Student: This site on an anti-sigma factor antagonist from Eubacteriales mixes greasy helical surface with charged side chains. How can a nanobody cover the one while satisfying the other?

The target is: MVYEVANGVLIYYLPEELDHYAADMLKRKTAHVFDEEEIRYLIFDFSKTQFMDSSGIGLITGRFRMVHDKGGCVYAVHVNETIDRILLMSGIYRILKKMDSLDAIKKEMVKGGYYE

The starting nanobody is: QVQLVESGGGVVQPGRSLRLSCAASGSTSGIFAMGWYRQAPGKQRELVASIMVVTGRTNYADSVKGRFTISRDNSKNTMYLQMNSLKPEDTAVYYCYAEQFIPVSDYELEEVDYWGQGTQVTVSS

Predicted structure:
Amino acid sequence: MVYEVANGVLIYYLPEELDHYAADMLKRKTAHVFDEEEIRYLIFDFSKTQFMDSSGIGLITGRFRMVHDKGGCVYAVHVNETIDRILLMSGIYRILKKMDSLDAIKKEMVKGGYYE
Amino acid sequence: QVQLVESGGGVVQPGRSLRLSCAASGSTSGIFAMGWYRQAPGKQRELVASIMVVTGRTNYADSVKGRFTISRDNSKNTMYLQMNSLKPEDTAVYYCYAEQFIPVSDYELEEVDYWGQGTQVTVSS
Repeated sequence: MVYEVANGVLIYYLPEELDHYAADMLKRKTAHVFDEEEIRYLIFDFSKTQFMDSSGIGLITGRFRMVHDKGGCVYAVHVNETIDRILLMSGIYRILKKMDSLDAIKKEMVKGGYYE
Repeated sequence: QVQLVESGGGVVQPGRSLRLSCAASGSTSGIFAMGWYRQAPGKQRELVASIMVVTGRTNYADSVKGRFTISRDNSKNTMYLQMNSLKPEDTAVYYCYAEQFIPVSDYELEEVDYWGQGTQVTVSS
């Protein structure tokens, strides 16, 4: 499974290496989702990810711009130590919220009134 | 701005070694990766080696694996390329490069790439 869409939430299940090829493939496969549904929240799941280059940063920033104007957020889950250091160095935590689990994100969405 | 200055190029016989240096100066915060490209006459510029600043993870072109070693000295903001067992096909201008992420607003990051002036390496018998 590469991605999942439900209730205005798009989840990216990131691969072992998030490089130029992987980032481009994820962008292409999900481009239509933003035309067909109102996506307000994005979740980047790093469960399988062991490496990431600048292409991964570009994917996250590009997708953030697509939901930011709608008051939406982007989240990261299952971030290991190596990925965490890469994300920190890039400065992307300015726009990316690291969360402990998908359940923690769901609770935050309820508190923020997303599911009125 | 980041400025990159290469040094250490020269003319050597096949089988010899050279060590290239790249000194980075200016606003170096947020440099994500550094590396070396080379360009021989009539050819496209090609990646030689790269190093990620945070993790130290390296990557090498197949043509230089086992012969070249990239390293970085955090205390001097300097990157090195140790080139051993040099071959005539290694003859090229070698360019230092760096990738930096900078904030352009509260909600936007931009990737900026920097290039050095280049240093000539010539391997001839």

Tutor: Its three CDR loops share that job. Every structure and outcome here is a prediction, not an assay measurement. Numbering runs sequentially along each chain, without an antibody scheme.

Student: Up, down or flat: predicted binding after F32Y/V53P/S105Y?

Tutor: Far down, with no reliable pose. In the starting design, CDR1's Phe32 lies against the target's Asp53, Ser54, Ile57, Ile86 and Ser90. Binder Val53 grazes target Met89, and binder Ser105 makes a backbone hydrogen bond to target Arg94. An added hydroxyl, a stiffened loop or extra bulk could each be responsible.

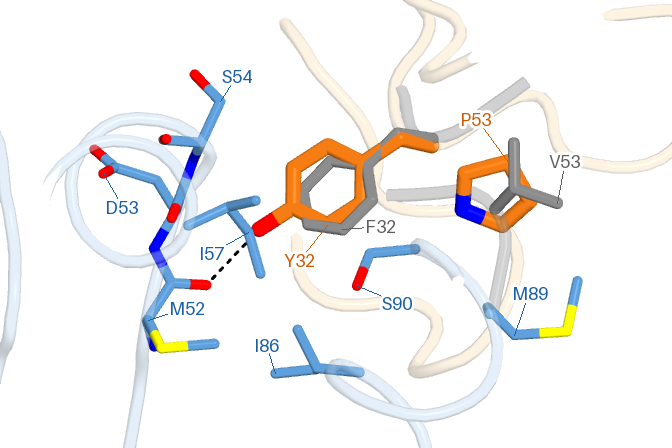
F32Y and V53P near target Ile57, Ile86 and Met89, with old side chains gray, new ones orange and target residues blue. Dashes in these pictures mark polar contacts in a single prediction; some don't hold up in repeat predictions, and the text doesn't count them.

Student: How does F101W alter the way the binder recognises the target?

Tutor: Predicted recognition worsens. Phe101 in CDR3 rests on the target's Ser54, Ile57 and Ser90, while the tryptophan mutant has no dependable pose. Perhaps the larger ring doesn't fit.

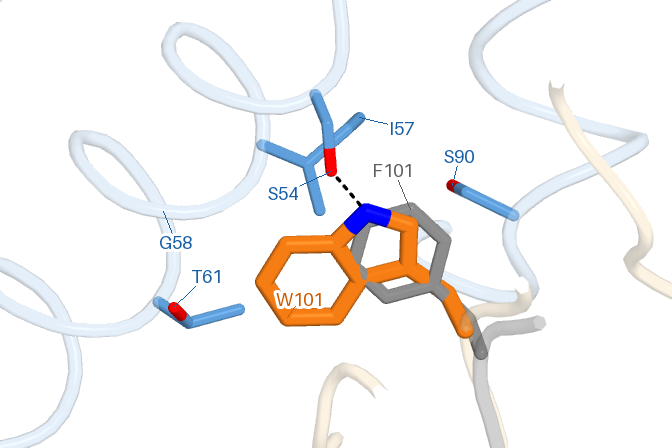
F101W beside target Ser54, Ile57, Thr61 and Ser90.

Student: So if I introduce I31L, does predicted binding go down?

Tutor: No, it goes up, making this the current lead. Either side chain at this CDR1 position only brushes target Met89, but CDR2's Val54 gains a backbone hydrogen bond to target Arg85. The benefit may be indirect, through how the loops settle.

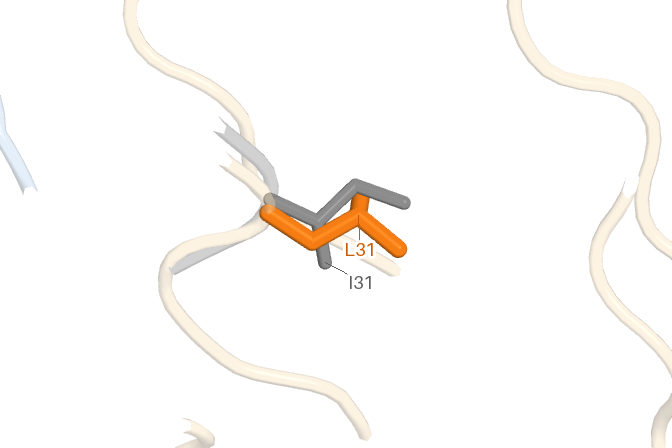
I31L, with no target residue close enough to draw.

Student: Should F101L be avoided?

Tutor: Yes, predicted binding drops sharply, and the pose becomes uncertain. Leucine is still hydrophobic, but may not cover target Ile57 and the nearby serines as a flat ring does.

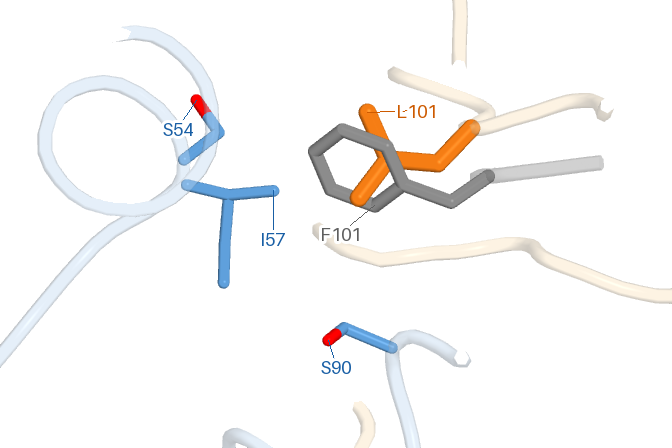
F101L beside target Ser54, Ile57 and Ser90.

Student: Does M52A/V54I/P103L reduce binding to the target?

Tutor: Yes, the predicted loss is large, and no clear pose emerges. In the current lead, binder Met52 touches target Phe51 and Ile86, binder Val54 meets Arg85 and Met89, and binder Pro103 leans on Arg94. Alanine removes surface, isoleucine adds bulk and leucine loosens CDR3, but their effects can't be separated.

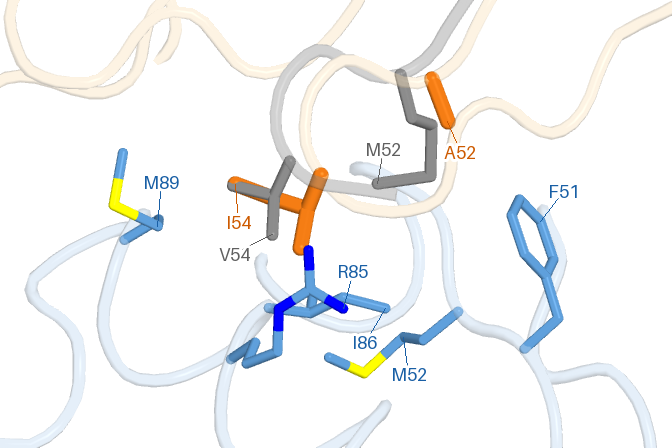
V54I and M52A near target Phe51, Arg85, Ile86 and Met89.

Student: Up, down or flat for F32K/R57M/Y107L?

Tutor: Predicted binding is far down, without a trustworthy pose. Lysine brings charge to Phe32's partly greasy seat. Methionine can't keep binder Arg57's salt bridge to target Glu17, and leucine replaces the CDR3 ring lying against target Phe64 and His68. Any of these might hurt.

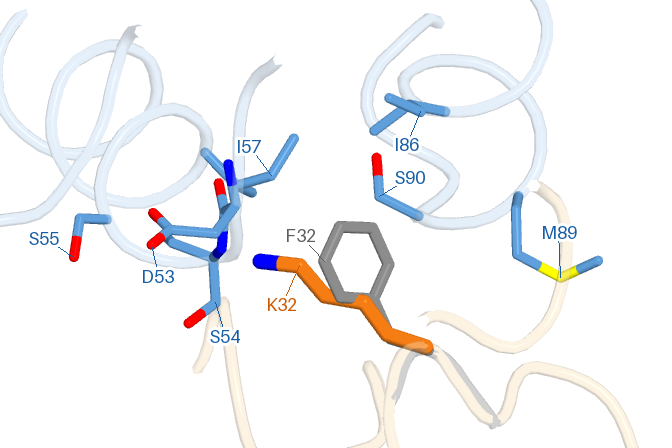
F32K, laid onto the earlier pose, near target Asp53, Ile57 and Ile86.

Student: How does F101V alter recognition?

Tutor: It worsens greatly in the prediction, which settles on no pose. Valine probably falls short of the target's Ser54, Ile57 and Ser90. With leucine and tryptophan also losing, shape seems to matter beyond greasiness.

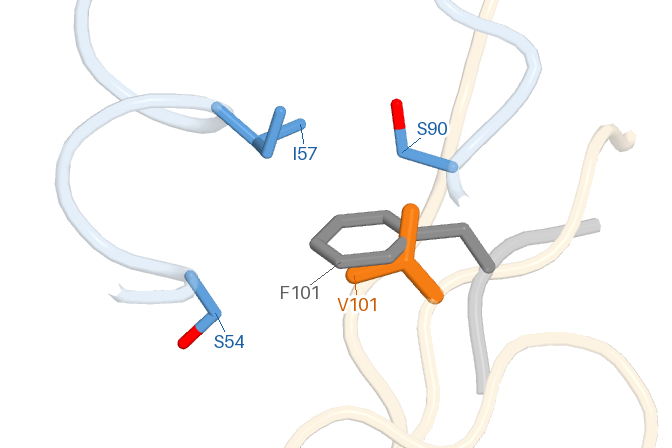
F101V beside target Ser54, Ile57 and Ser90.

Student: If I introduce E111Q, does predicted binding go down?

Tutor: No, it rises, and the current lead now carries I31L/E111Q. This CDR3 residue just skims target Ser54 both before and after. Removing a negative charge may help, but the contacts don't explain the gain.

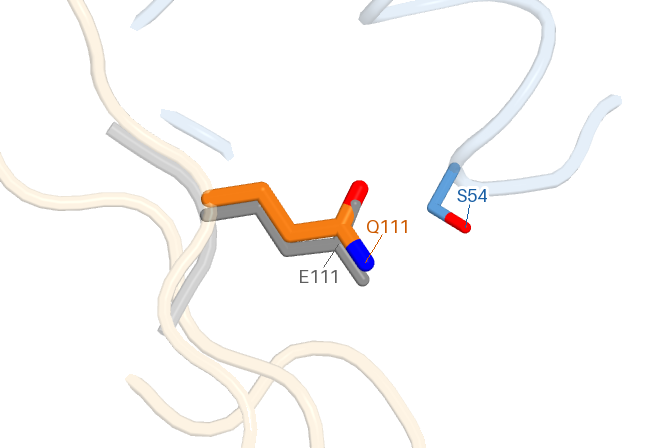
E111Q beside target Ser54.

Student: Should E108D be avoided?

Tutor: Not necessarily; it's predicted to be about neutral. In the current lead, CDR3's Glu108 only grazes target Arg65 and Ile95. The shorter aspartate forms a salt bridge with Arg65, and binder Leu109 gains a backbone hydrogen bond to that arginine. The new bonds bring no clear benefit, so the edit isn't kept.

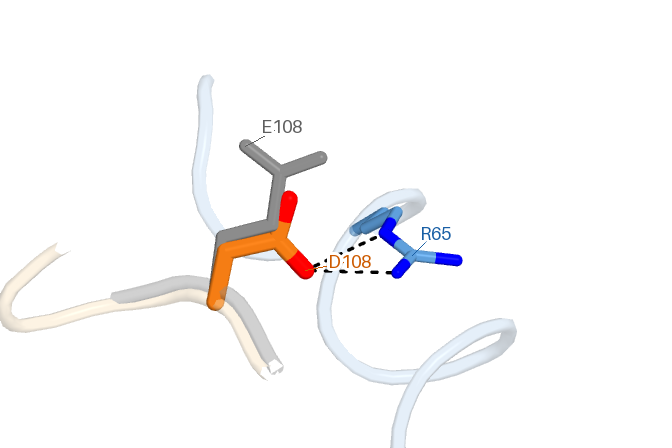
E108D beside target Arg65.

Student: Does F32Y/T55R/Y107M reduce predicted binding?

Tutor: Yes, heavily, leaving no credible pose. Phe32 gains a hydroxyl, and Tyr107 loses the ring facing target Phe64 and His68. CDR2's small Thr55, which touches target Ile86, becomes long and charged, plausibly a poor match for that hydrophobic neighbour.

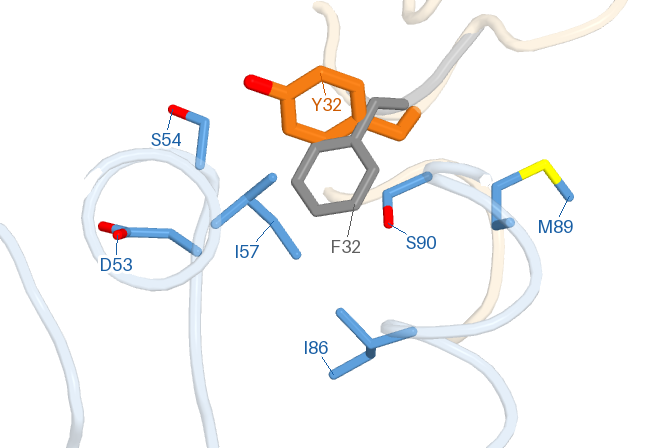
F32Y, laid onto the earlier pose, near target Ile57, Ile86 and Ser90.

Student: Up, down or flat after F32Y/V54S/Y107F?

Tutor: Steeply down in the prediction, with the pose unresolved. Serine gives up the hydrophobic bulk that binder Val54 sets against target Arg85, Ile86 and Met89, and position 107 loses its hydroxyl. Every F32Y mutant so far fares badly, which casts suspicion on that edit without isolating it.

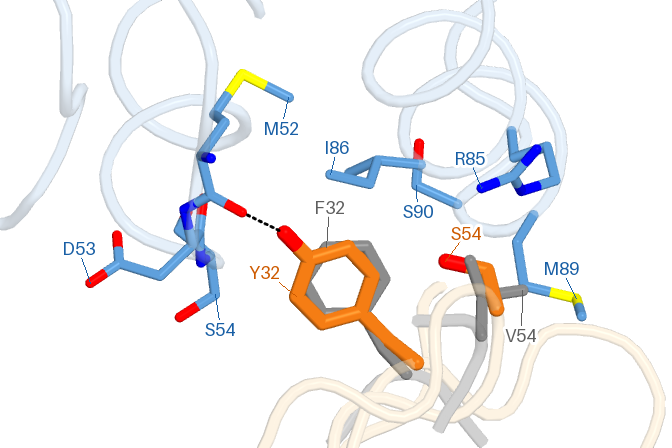
F32Y and V54S near target Arg85, Ile86 and Met89.

Student: How does F101L alter recognition now that the current lead has Gln111?

Tutor: Predicted recognition again worsens severely, and no firm pose appears. Gln111 doesn't seem to make up for losing the ring against target Ser54, Ile57 and Ser90.

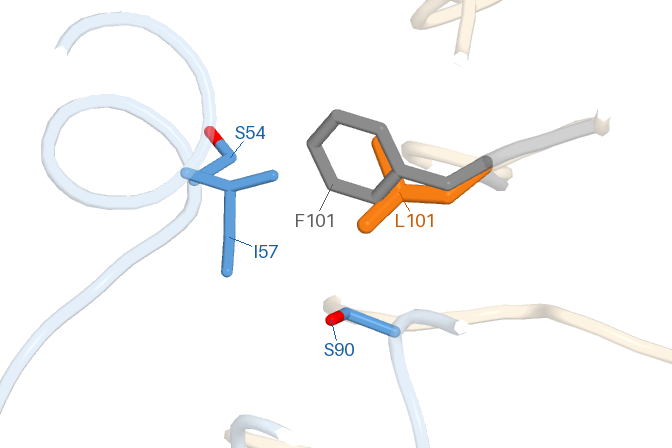
F101L near target Ser54, Ile57 and Ser90.

Student: So if I introduce S29D/F101Y/L109D, does predicted binding go down?

Tutor: Yes, it drops a long way, and the placement is unreliable. Binder Ser29 has no lasting target contact, but Leu109 in CDR3 nestles against target Thr61, Gly91 and Ile92. Burying an aspartate there would probably be costly, though the hydroxyl added at 101 could also contribute.

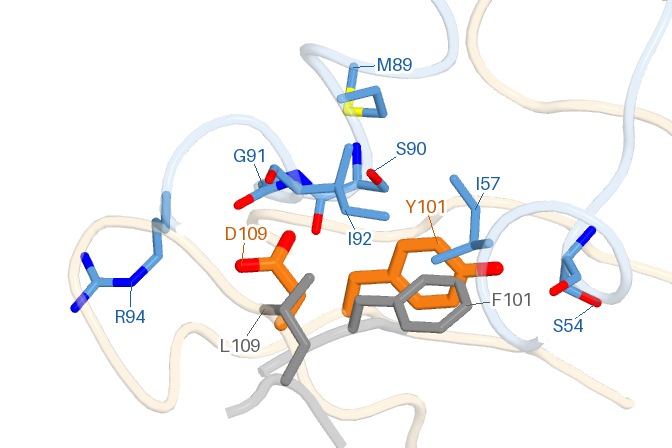
F101Y and L109D, laid onto the earlier pose, near target Ile57, Gly91 and Ile92.

Student: Should M52W/R57V/E99Y be avoided?

Tutor: Yes, predicted binding plunges, with no convincing pose. Tryptophan may crowd the place where binder Met52 meets target Phe51, Asp53 and Ile86. Valine can't pair with target Glu17, and tyrosine replaces the CDR3 glutamate that hydrogen-bonds to target Ser54. The blame can't be divided.

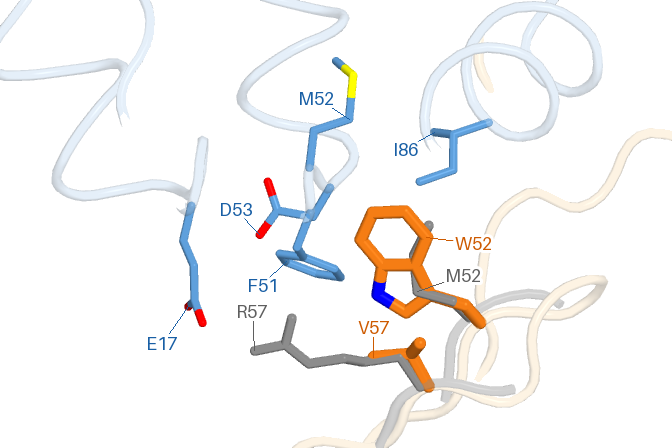
M52W and R57V, laid onto the earlier pose, near target Glu17, Phe51 and Ile86.

Student: Does L31F/R57P/Y107I reduce predicted binding?

Tutor: Yes, greatly, although a pose survives. Phe31 still only brushes target Met89, and Ile107 still meets target Phe64 and His68. Pro57 keeps touching target Phe51 but loses the Glu17 salt bridge, while binder Leu109 slips off target Thr61. Those losses may explain the fall, though no single edit is isolated.

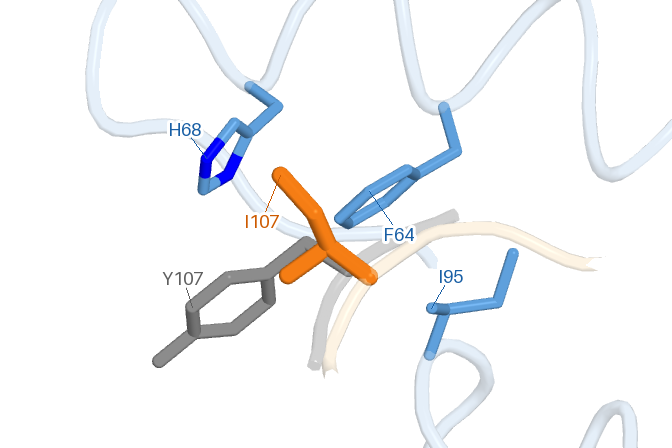
Y107I beside target Phe64, His68 and Ile95.

Student: Up, down or flat with F32N/M52L/E108Y?

Tutor: Far down, the prediction says, and it can't place the binder with confidence. Small, polar asparagine probably covers target Ile57 and Ile86 poorly. However, leucine also reshapes the contact with target Phe51, and tyrosine removes an acid near target Arg65.

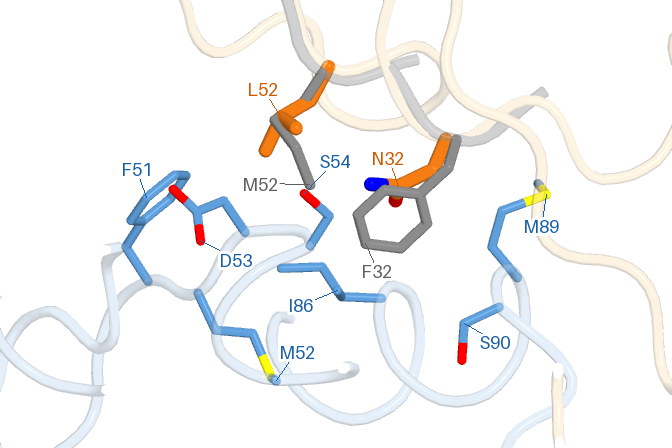
F32N and M52L, laid onto the earlier pose, near target Phe51, Asp53 and Ile86.

Student: How does S105G/E108D/L109I alter recognition?

Tutor: Predicted recognition improves, and this becomes the current lead. Ser105 had come to sit only loosely against target Arg94; now the binder's Gly105, Asp106 and Asp108 make backbone hydrogen bonds with it. Asp108 also forms its salt bridge with target Arg65. Ile109 keeps leucine's contacts, adds target Ser90 and makes a backbone hydrogen bond to Arg65, while binder Phe32 reaches target Met89. E108D alone was neutral, so the gain seems to need at least one of the other edits, perhaps through glycine letting CDR3 settle closer.

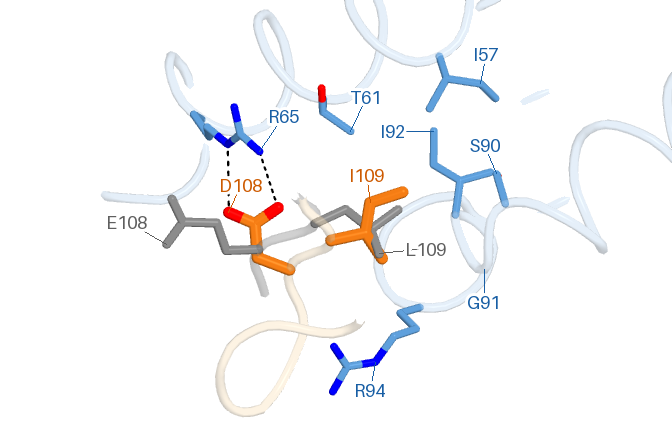
L109I and E108D near target Thr61, Arg65, Ile92 and Arg94.

Student: If I introduce D108I, does predicted binding go down?

Tutor: Yes, it drops, so Asp108 stays. Isoleucine holds no stable target contact, losing the bonds to Arg65 and Arg94. The binder's Asp106 also lets go of Arg94, its Ile109 of Thr61 and its Phe32 of Met89. An acid near those arginines may help seat the loop.

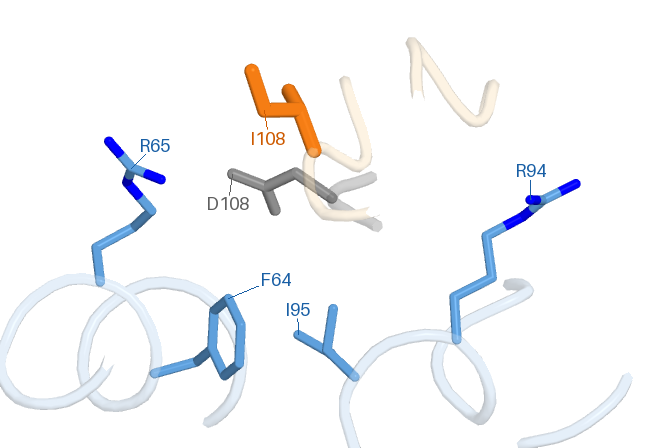
D108I near target Phe64, Arg65, Arg94 and Ile95.

Student: Which design comes out best overall?

Tutor: The one carrying I31L/S105G/E108D/L109I/E111Q. It is predicted to bind far better than the start, with a confidently modelled interface.

Its sequence is: QVQLVESGGGVVQPGRSLRLSCAASGSTSGLFAMGWYRQAPGKQRELVASIMVVTGRTNYADSVKGRFTISRDNSKNTMYLQMNSLKPEDTAVYYCYAEQFIPVGDYDIEQVDYWGQGTQVTVSS

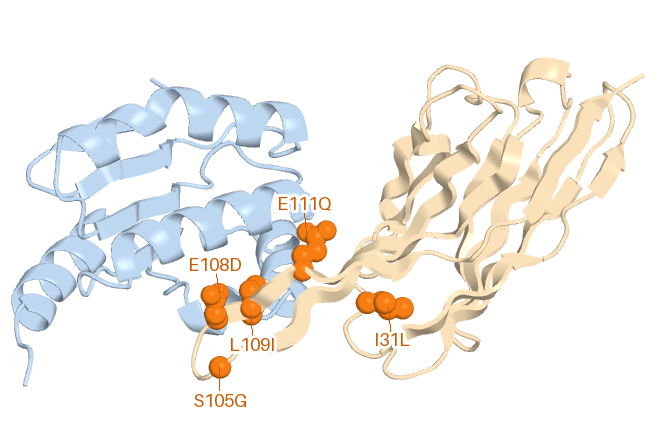
The whole final complex, with the target pale blue, the binder pale orange and side chains that differ from the start as orange spheres.

Student: So what does this target want from a binder?

Tutor: The predictions favor phenylalanines at binder positions 32 and 101, both against target Ser54, Ile57 and Ser90. The evidence is firmest at 101, where tryptophan, leucine and valine each lose alone.

In CDR2, they favor keeping Met52, Val54 and Thr55 over the target's Phe51, Ile86 and Met89 surface, with Arg57 pairing with Glu17, though these are only changed in combination.

In CDR3, the favored design has Glu99 bonding to target Ser54, Tyr107 against Phe64 and His68, and hydrophobic Ile109 by Thr61 and Ile92. It offers an acid at 108 to Arg65, and backbone hydrogen bonds around Gly105 to Arg94. At the edges, Leu31 and uncharged Gln111 help despite making little contact.

The predictions argue against resizing Phe101 or making 108 hydrophobic and, more tentatively, against putting polar or charged groups at 32 and 109 or giving up the Glu17 salt bridge.